The target was molybdopterin converting factor from Cytophagales.

Target sequence: MLKVKAFGKIAEILQQEEFLMERVESTEAMKAYLGTHYPGLKNMKYQIALDKKIMSGDASLTGITEVALLPPFSGG

Starting antibody Fv, with VH and VL each numbered sequentially: VH: QVQLQQPGAELVMPGASVKLSCKASGYTFTDYWMHWVKQRPGEGLEWIGEIFPEDGETNDNQKFKGKATLTVDKSSSTAYMQLSSLTSEDSAVYYCARRDFEEDAFYGMAYWGQGTSVTVSS VL: DIQMTQSPSSLSASLGGKVTITCKASQDVYKMLAWYQHKPGKGPRLLIHYTDSLYPGIPSRFSGSGSGRDYSFSISNLEPVDIATYYCLQTDDTSTFGAGTKLELK

Predicted structure:
Amino acid sequence: MLKVKAFGKIAEILQQEEFLMERVESTEAMKAYLGTHYPGLKNMKYQIALDKKIMSGDASLTGITEVALLPPFSGG
Amino acid sequence: QVQLQQPGAELVMPGASVKLSCKASGYTFTDYWMHWVKQRPGEGLEWIGEIFPEDGETNDNQKFKGKATLTVDKSSSTAYMQLSSLTSEDSAVYYCARRDFEEDAFYGMAYWGQGTSVTVSS
Amino acid sequence: DIQMTQSPSSLSASLGGKVTITCKASQDVYKMLAWYQHKPGKGPRLLIHYTDSLYPGIPSRFSGSGSGRDYSFSISNLEPVDIATYYCLQTDDTSTFGAGTKLELK
Repeated sequence: MLKVKAFGKIAEILQQEEFLMERVESTEAMKAYLGTHYPGLKNMKYQIALDKKIMSGDASLTGITEVALLPPFSGG
Repeated sequence: QVQLQQPGAELVMPGASVKLSCKASGYTFTDYWMHWVKQRPGEGLEWIGEIFPEDGETNDNQKFKGKATLTVDKSSSTAYMQLSSLTSEDSAVYYCARRDFEEDAFYGMAYWGQGTSVTVSS
Repeated sequence: DIQMTQSPSSLSASLGGKVTITCKASQDVYKMLAWYQHKPGKGPRLLIHYTDSLYPGIPSRFSGSGSGRDYSFSISNLEPVDIATYYCLQTDDTSTFGAGTKLELK
């Protein structure tokens, strides 16, 4: 299971700030999974942070246990 | 330790341009947005914009469009802000800043440079 | 563009007292709101992030609350070191500082 933390408008859409999801292999796969399960995120831009860094592009989730979802640009 | 190093002062002529630097150390420069903030005595703080050093993407305060241009040099871990067409309104202290992140927390701008005091002489 | 209306512009309060500062956003900022302390000759200091979370090392006499467009910041047990100007910052869409509140002690 992958732990997800959400902030700002993303947390409002998800109606939660923290939850578990099934593991996926990459950050693009994660965006696809979230868009399918939470329609309010499907066309919304947001940033993914893991390992205390913001990810640019598609990144592997191998060995990652926790991911943060941040608003676009305002999350740093 | 995270450090943001800025020159202390710049004296510039009206109508000229100046390029302010912010040299980062103690972290991976390309992993974090760099913010710029203007401080005039008596007028408070203004957020100018931010730049993501990995790809140069910016997010800017519309008020500073055409005034401030944000760039980076990844090889020297240095962020830059160019101020153009200087007037007395541009005399201020300019800070660079970075957000803090921990595995279980999302923070605000916790790391600040000491600021560069820009004086536009008449 | 999100506008932040910070009130009051200045305060005068006694040592040991409590003050409250407010910020109202022009639209929902979804708790993406921070509070900063600024003293002359120094860079700003982060006090509170995400509406009500203290930055590590900040004393618990600082607090924040709010939701939607309406946010509040309080200092209890005022000390001389608290003389400063205080700012809210929304970070939901770009970033916007409030105009600031100058705190003075009587």

All complexes described here were modelled, and the binding outcomes drawn from them are predictions, not measurements.

The first variant combined VH N59Y with VL Y30W and K31R. VH Asn59 had rested on the target's Phe73, VL Tyr30 had covered its Gly8, Lys9 and Glu12, and VL Lys31 had formed a salt bridge with its Glu17. The combination was predicted to be damaging. No reliable pose emerged to explain why, and the starting sequence remained the working design.

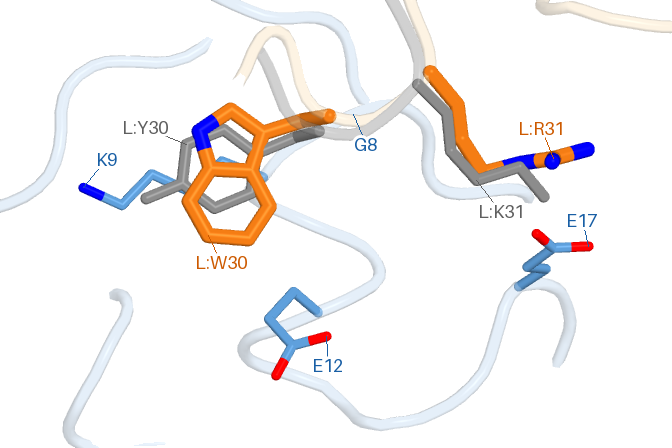
VL Y30W and K31R near Gly8, Lys9, Glu12 and Glu17, with old side chains gray, new ones orange and target residues blue. Throughout, dashed lines are the polar contacts of just the one model drawn; a bond that most other predictions lack is treated as absent in the text.

VH F106V and Y107F altered neighbours in CDR-H3, where Phe106 lay against the target's Phe7 and Leu70 and Tyr107 had no stable contact. This variant was more likely to bind, by the model, and became the working design. VH Phe107 took over Phe7 and Leu70 while Val106 disengaged. Several polar contacts elsewhere disappeared, but a ring without a hydroxyl at 107 probably suited this nonpolar patch.

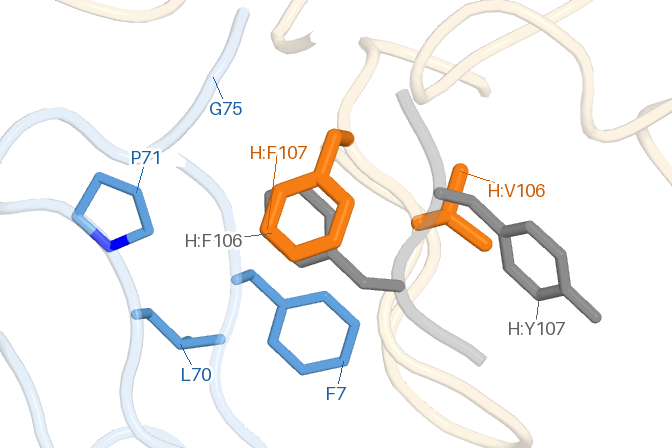
VH F106V and Y107F near target Phe7, Leu70 and Pro71, with the old binder laid onto the new pose.

Next came VH Y32R and G108I with VL T94G. VH Tyr32 had grazed the target's Lys52 and Lys53, VH Gly108 had brushed its Gly75 and Gly76, and VL Thr94 had leaned on its Phe73. The model made binding less likely. The pose shifted, and none of the new residues made firm contact. An arginine beside two lysines may have been unfavorable, though its effect was not isolated.

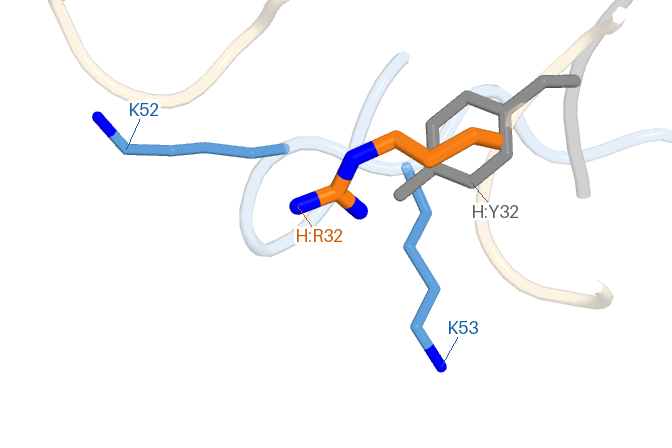
VH Y32R beside target Lys52 and Lys53.

VH D31N, A105N and F107Y replaced an aspartate at the edge of the target's Lys53 and Ile54, an alanine on Phe7, and the phenylalanine on Phe7 and Leu70. They were predicted to be damaging. VH Asn31 settled against Lys53, but Asn105 only skimmed Lys5 and Tyr107 lost its hold. Restoring the hydroxyl plausibly kept that ring off the nonpolar surface.

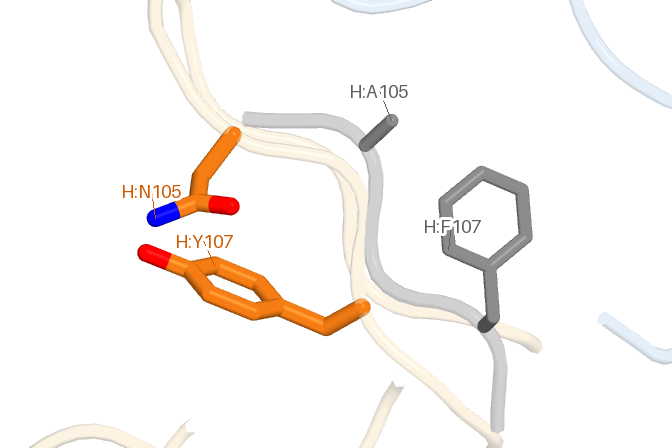
VH F107Y and A105N, with the old binder laid onto the new pose and no target residue close enough to draw.

Another variant joined VH F101L and G108Y to VL Y30W. VH Phe101 had spanned the target's Lys52, Ile54 and Leu70, VH Gly108 lay by its terminal glycines, and VL Tyr30 covered Gly8, Lys9 and Glu12. Binding was less likely, by the model. VL Trp30 kept the same partners, VH Leu101 let go of Leu70, and VH Tyr108 found no lasting contact. Added bulk at 108 had again brought no packing.

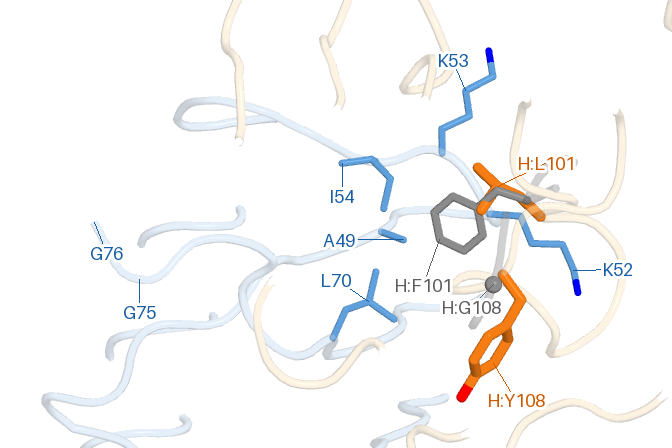
VH F101L and G108Y near target Lys52, Ile54, Leu70, Gly75 and Gly76.

VH F101I and V106Y were tried with VL D93S. VH Phe101 held the same three target residues, VH Val106 was unengaged, and VL Asp93 touched the target's Phe73. The set was predicted to be advantageous and was carried forward. In a shifted pose, VH Tyr106 packed against Phe7, Ala68 and Leu70 and hydrogen-bonded to Glu66, while VH Phe107 reached Pro71. VH Ile101 kept Lys52 and Ile54, and VL Ser93 came free. A second ring on the hydrophobic patch was the likeliest benefit.

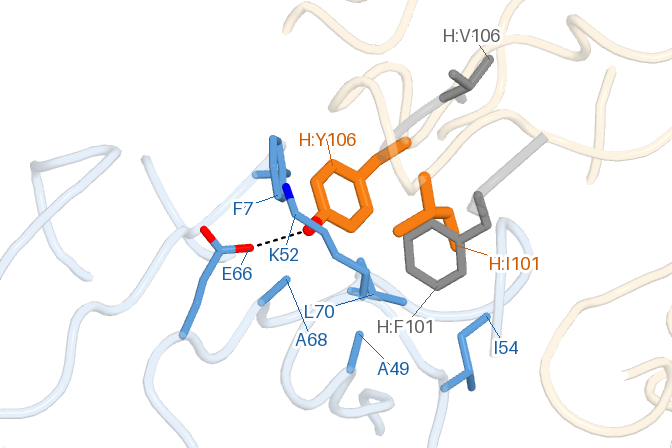
VH F101I and V106Y near target Phe7, Ile54, Glu66, Ala68 and Leu70.

VH W33L and E50L were combined with VL M32S. VH Trp33 had both packed against and hydrogen-bonded to the target's Gln47, VH Glu50 had skimmed Phe73, and VL Met32 had rested on Gly8 and Pro71. The prediction was that these changes were damaging. Both leucines met Phe73, but the Gln47 bond was gone and VL Ser32 hardly reached Gly8. The new packing apparently did not repay those losses.

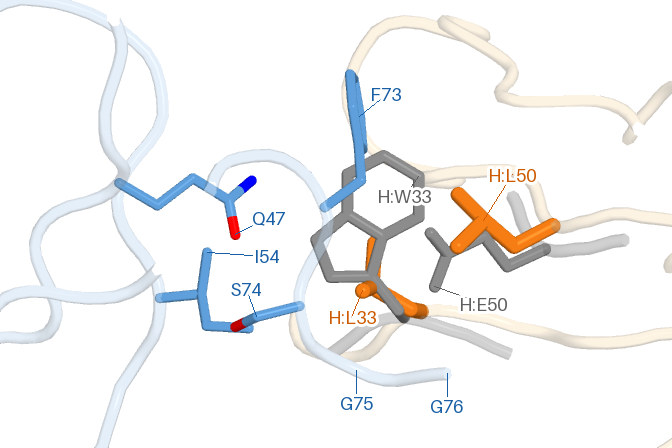
VH W33L and E50L near target Gln47, Ile54 and Phe73.

In the variant with VH N59T and VL T91P and D92Y, VH Asn59 had touched the target's Phe73, VL Thr91 had no steady partner, and VL Asp92 had grazed Pro72. It was far less likely to bind, by the model, and yielded no trustworthy pose. Proline may have distorted CDR-L3, but no contacts were available to support that idea.

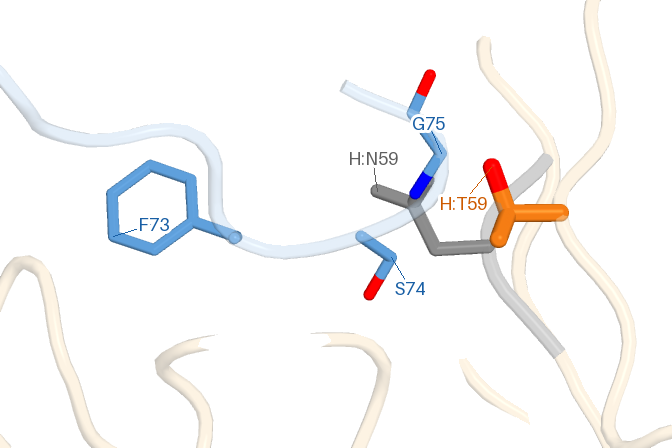
VH N59T near target Phe73, Ser74 and Gly75.

VH D55S and R99A came with VL T94I. VH Asp55 had brushed the target's Ser56, VH Arg99 no longer had a stable contact, and VL Thr94 shared a backbone hydrogen bond with Phe73. Predicted to be advantageous, this variant became the working design. VL Ile94 packed on Ser74, while VH Ser55 and Ala99 contributed little directly. VH Glu54 gained Ser56 and VL Met32 gained Phe7, although VH Tyr106 lost its bond to Glu66. Shedding two largely unused charges may have helped.

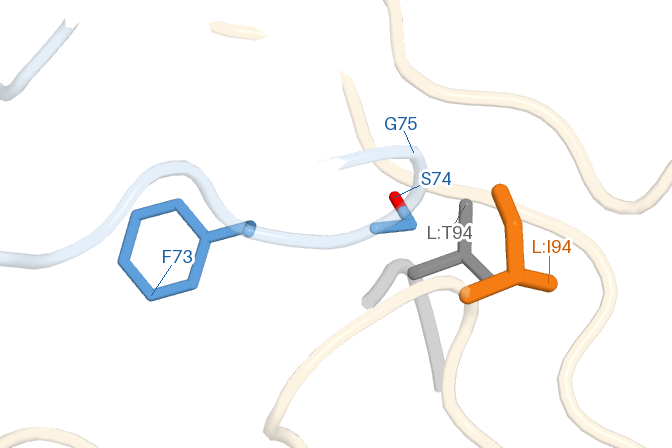
VL T94I near target Phe73, Ser74 and Gly75.

VH W33Y and D104Y changed the tryptophan on the target's Gln47 and Phe73, and an aspartate that formed salt bridges with Lys5 and Lys52 despite lying near Glu66. The pair was predicted to be damaging. VH Tyr33 preserved the Gln47 bond and traded Phe73 for Ile54, whereas Tyr104 merely grazed Asp51 and Glu66. The missing salt bridges were the probable cost.

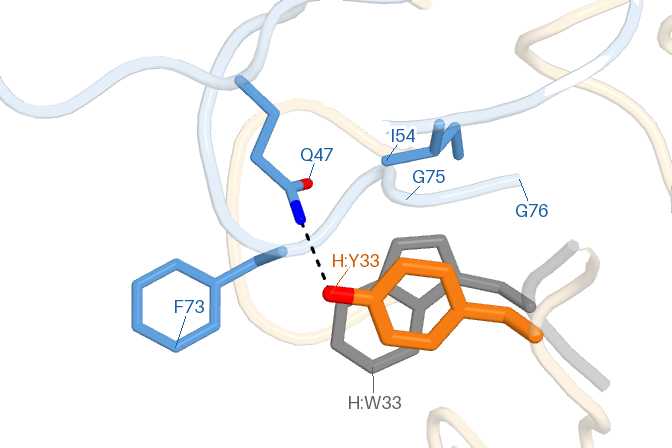
VH W33Y near target Gln47, Ile54 and Phe73.

VH E54Q and Y106R were then joined by VL Y50D. VH Glu54 had lain on the target's Ser56, and VH Tyr106 on Phe7, Ala68 and Leu70. VL Tyr50 had packed on Phe7 and Glu17, hydrogen-bonding to Glu17 and the Gly8 backbone. The model made binding much less likely and gave no dependable pose. Replacing two rings around Phe7 with charges, one an acid near Glu17, was a plausible cause.

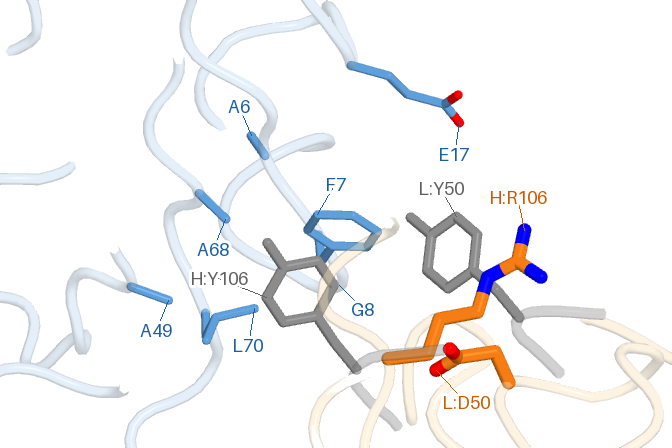
VH Y106R and VL Y50D near target Phe7, Gly8, Glu17, Ala68 and Leu70.

VH W33F, F52T and Y106R altered the residues resting, respectively, on the target's Gln47 and Phe73, on Ile54, and on Phe7, Ala68 and Leu70. They were predicted to be severely damaging. VH Arg106 kept Phe7 and formed a salt bridge with Glu66, but gave up Ala68 and Leu70. VH Phe33 met Ile54 but could not hydrogen-bond to Gln47, and Thr52 scarcely reached Ile54. The new ion pair seemed a poor exchange for so much packing.

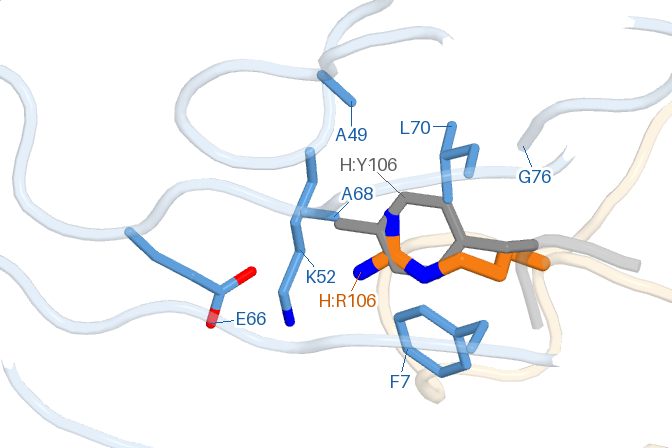
VH Y106R near target Phe7, Glu66, Ala68 and Leu70.

VH E50A and VL Y50R replaced a glutamate now lying on the target's Phe73 and the tyrosine linking Phe7, Gly8 and Glu17. This variant was less likely to bind, by the model. VH Ala50 lost contact, and VL Arg50 kept only Phe7. Rather than a new ion pair with Glu17, there was a loss of the one from VL Lys31, suggesting that this site needed more than an opposite charge.

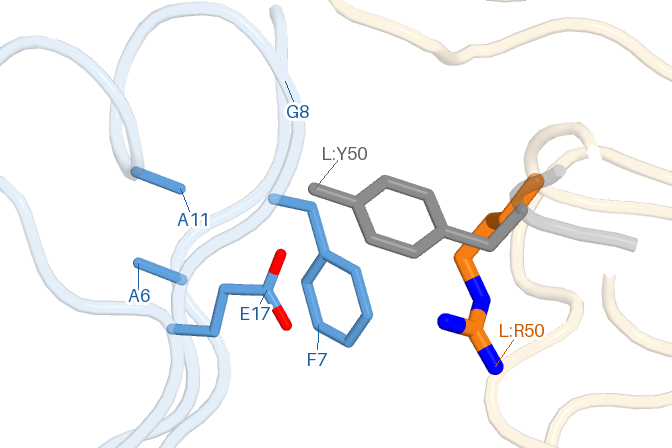
VL Y50R near target Phe7, Gly8 and Glu17.

VH Y32F was tested with VL Y30D and D92E. VH Tyr32 had hydrogen-bonded to the target's Lys52 backbone, VL Tyr30 had covered Gly8, Lys9 and Glu12, and VL Asp92 had brushed Pro72. The changes were predicted to be damaging. VH Phe32 disengaged, VL Glu92 made only glancing contacts, and VL Asp30 kept Gly8 and Lys9 but sat near Glu12. Repulsion there and the missing hydroxyl at VH 32 could both have contributed.

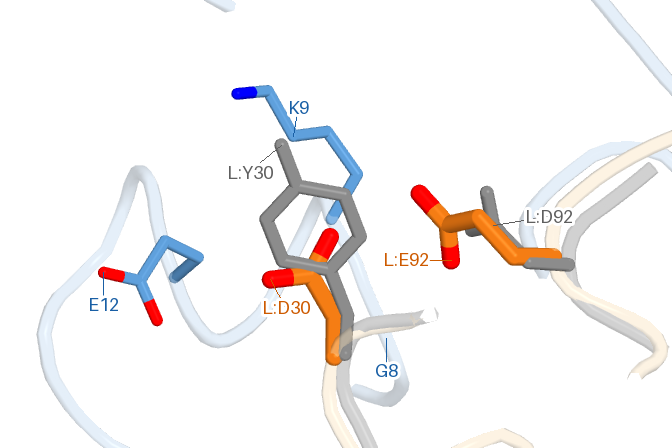
VL Y30D and D92E near target Gly8, Lys9 and Glu12.

VH W33Y returned alongside VH E57D, with Trp33 on the target's Gln47 and Phe73 and Glu57 in a salt bridge with Lys45. The pair was predicted to be tolerated, with no clear difference, and the working design stayed. VH Tyr33 again kept the Gln47 bond and reached Ile54, while the shorter Asp57 lost Lys45. That bridge appeared dispensable, and the result pointed to D104Y as the earlier liability.

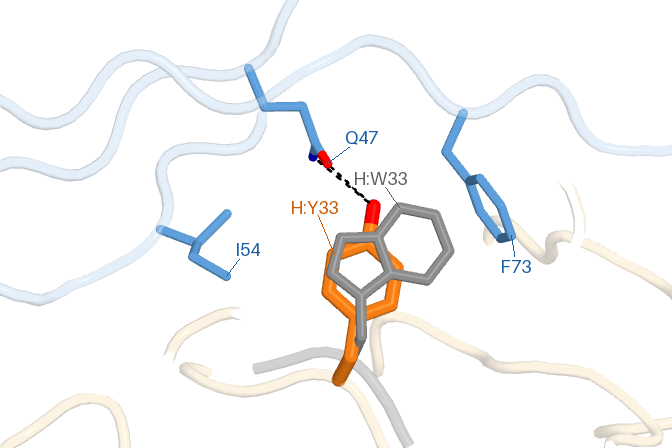
VH W33Y beside target Gln47, Ile54 and Phe73.

VH F52Y, Y106F and F107Y added or removed hydroxyls. VH Phe52 had touched the target's Ile54, Tyr106 its Phe7, Ala68 and Leu70, and Phe107 its Phe7, Leu70, Pro71 and Phe73. Binding became far less likely, by the model. The pose shifted, taking VH Tyr52 to Ser56 and Phe106 to Ile54, Leu70 and Ser74, and VH Trp33 lost Gln47. Tyr107 once more had no stable contact, consistent with its hydroxyl being unwelcome.

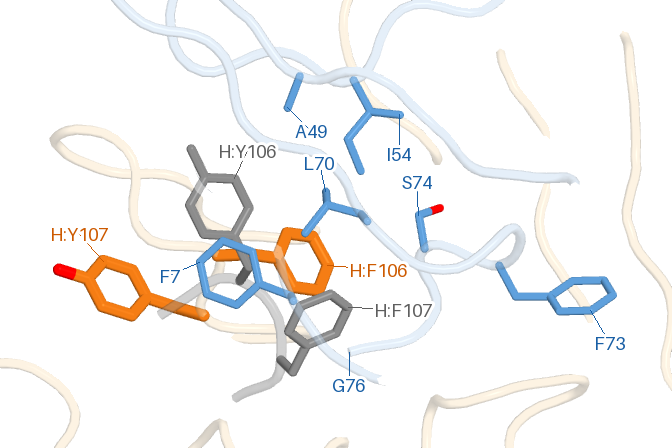
VH Y106F and F107Y near target Phe7, Ile54, Leu70 and Phe73.

VH I101F with VL S93D and I94T restored starting residues. VH Ile101 had packed on the target's Lys52 and Ile54, VL Ser93 had skimmed Phe73 through Gly75, and VL Ile94 had lain on Ser74. The reversions were predicted to be tolerated, with about the same outcome, and were not kept. VH Phe101 added Ala49, Lys53 and Leu70, VL Asp93 regained Phe73, and VL Thr94 only grazed it. The earlier gains therefore probably owed more to the other changes.

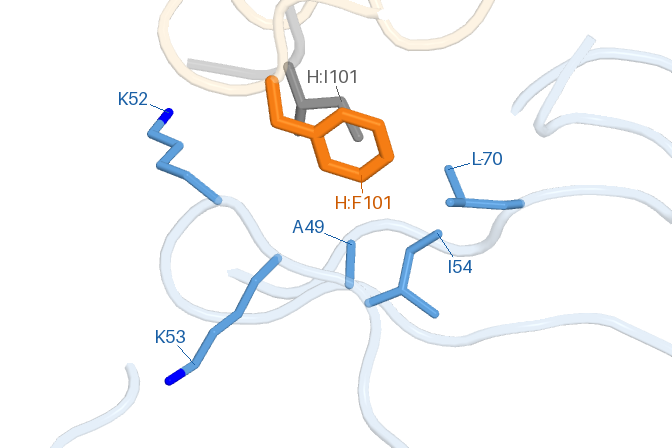
VH I101F near target Ala49, Lys52, Lys53, Ile54 and Leu70.

The best design carried VH D55S, R99A, F101I, F106Y and Y107F with VL D93S and T94I. By the model, it was far more likely to bind than the starting antibody, and its interface was confidently predicted.

Final sequence: VH: QVQLQQPGAELVMPGASVKLSCKASGYTFTDYWMHWVKQRPGEGLEWIGEIFPESGETNDNQKFKGKATLTVDKSSSTAYMQLSSLTSEDSAVYYCARADIEEDAYFGMAYWGQGTSVTVSS VL: DIQMTQSPSSLSASLGGKVTITCKASQDVYKMLAWYQHKPGKGPRLLIHYTDSLYPGIPSRFSGSGSGRDYSFSISNLEPVDIATYYCLQTDSISTFGAGTKLELK

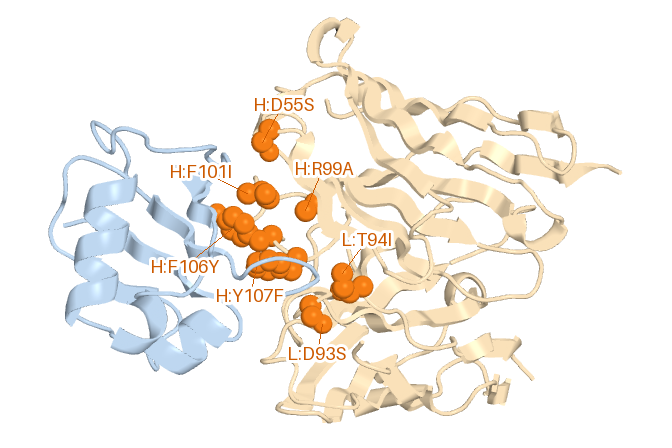
The final complex, with the target pale blue, the binder pale orange and side chains that differ from the start as orange spheres.

The predictions favor, above all, aromatic cover for the target's hydrophobic patch at Phe7, Ala68, Leu70 and Pro71, best supplied here by tyrosine at VH 106 and phenylalanine at VH 107. Around it, they favor a hydrogen-bonding ring, tryptophan or tyrosine, at VH 33 for Gln47, and phenylalanine at VH 52 with isoleucine or phenylalanine at VH 101 for Ile54. At the polar rim, they favor aspartate at VH 104 for Lys5 and Lys52, and tyrosines at VH 32 for the Lys52 backbone, VL 30 for Gly8 through Glu12, and VL 50 for Phe7, Gly8 and Glu17.

They disfavor tyrosine at VH 107, bulk at VH 108, and charged replacements for the rings at VH 106, VL 30 and VL 50, even where an opposite charge lies nearby. Because every variant combined changes, these preferences for individual positions remain inferences.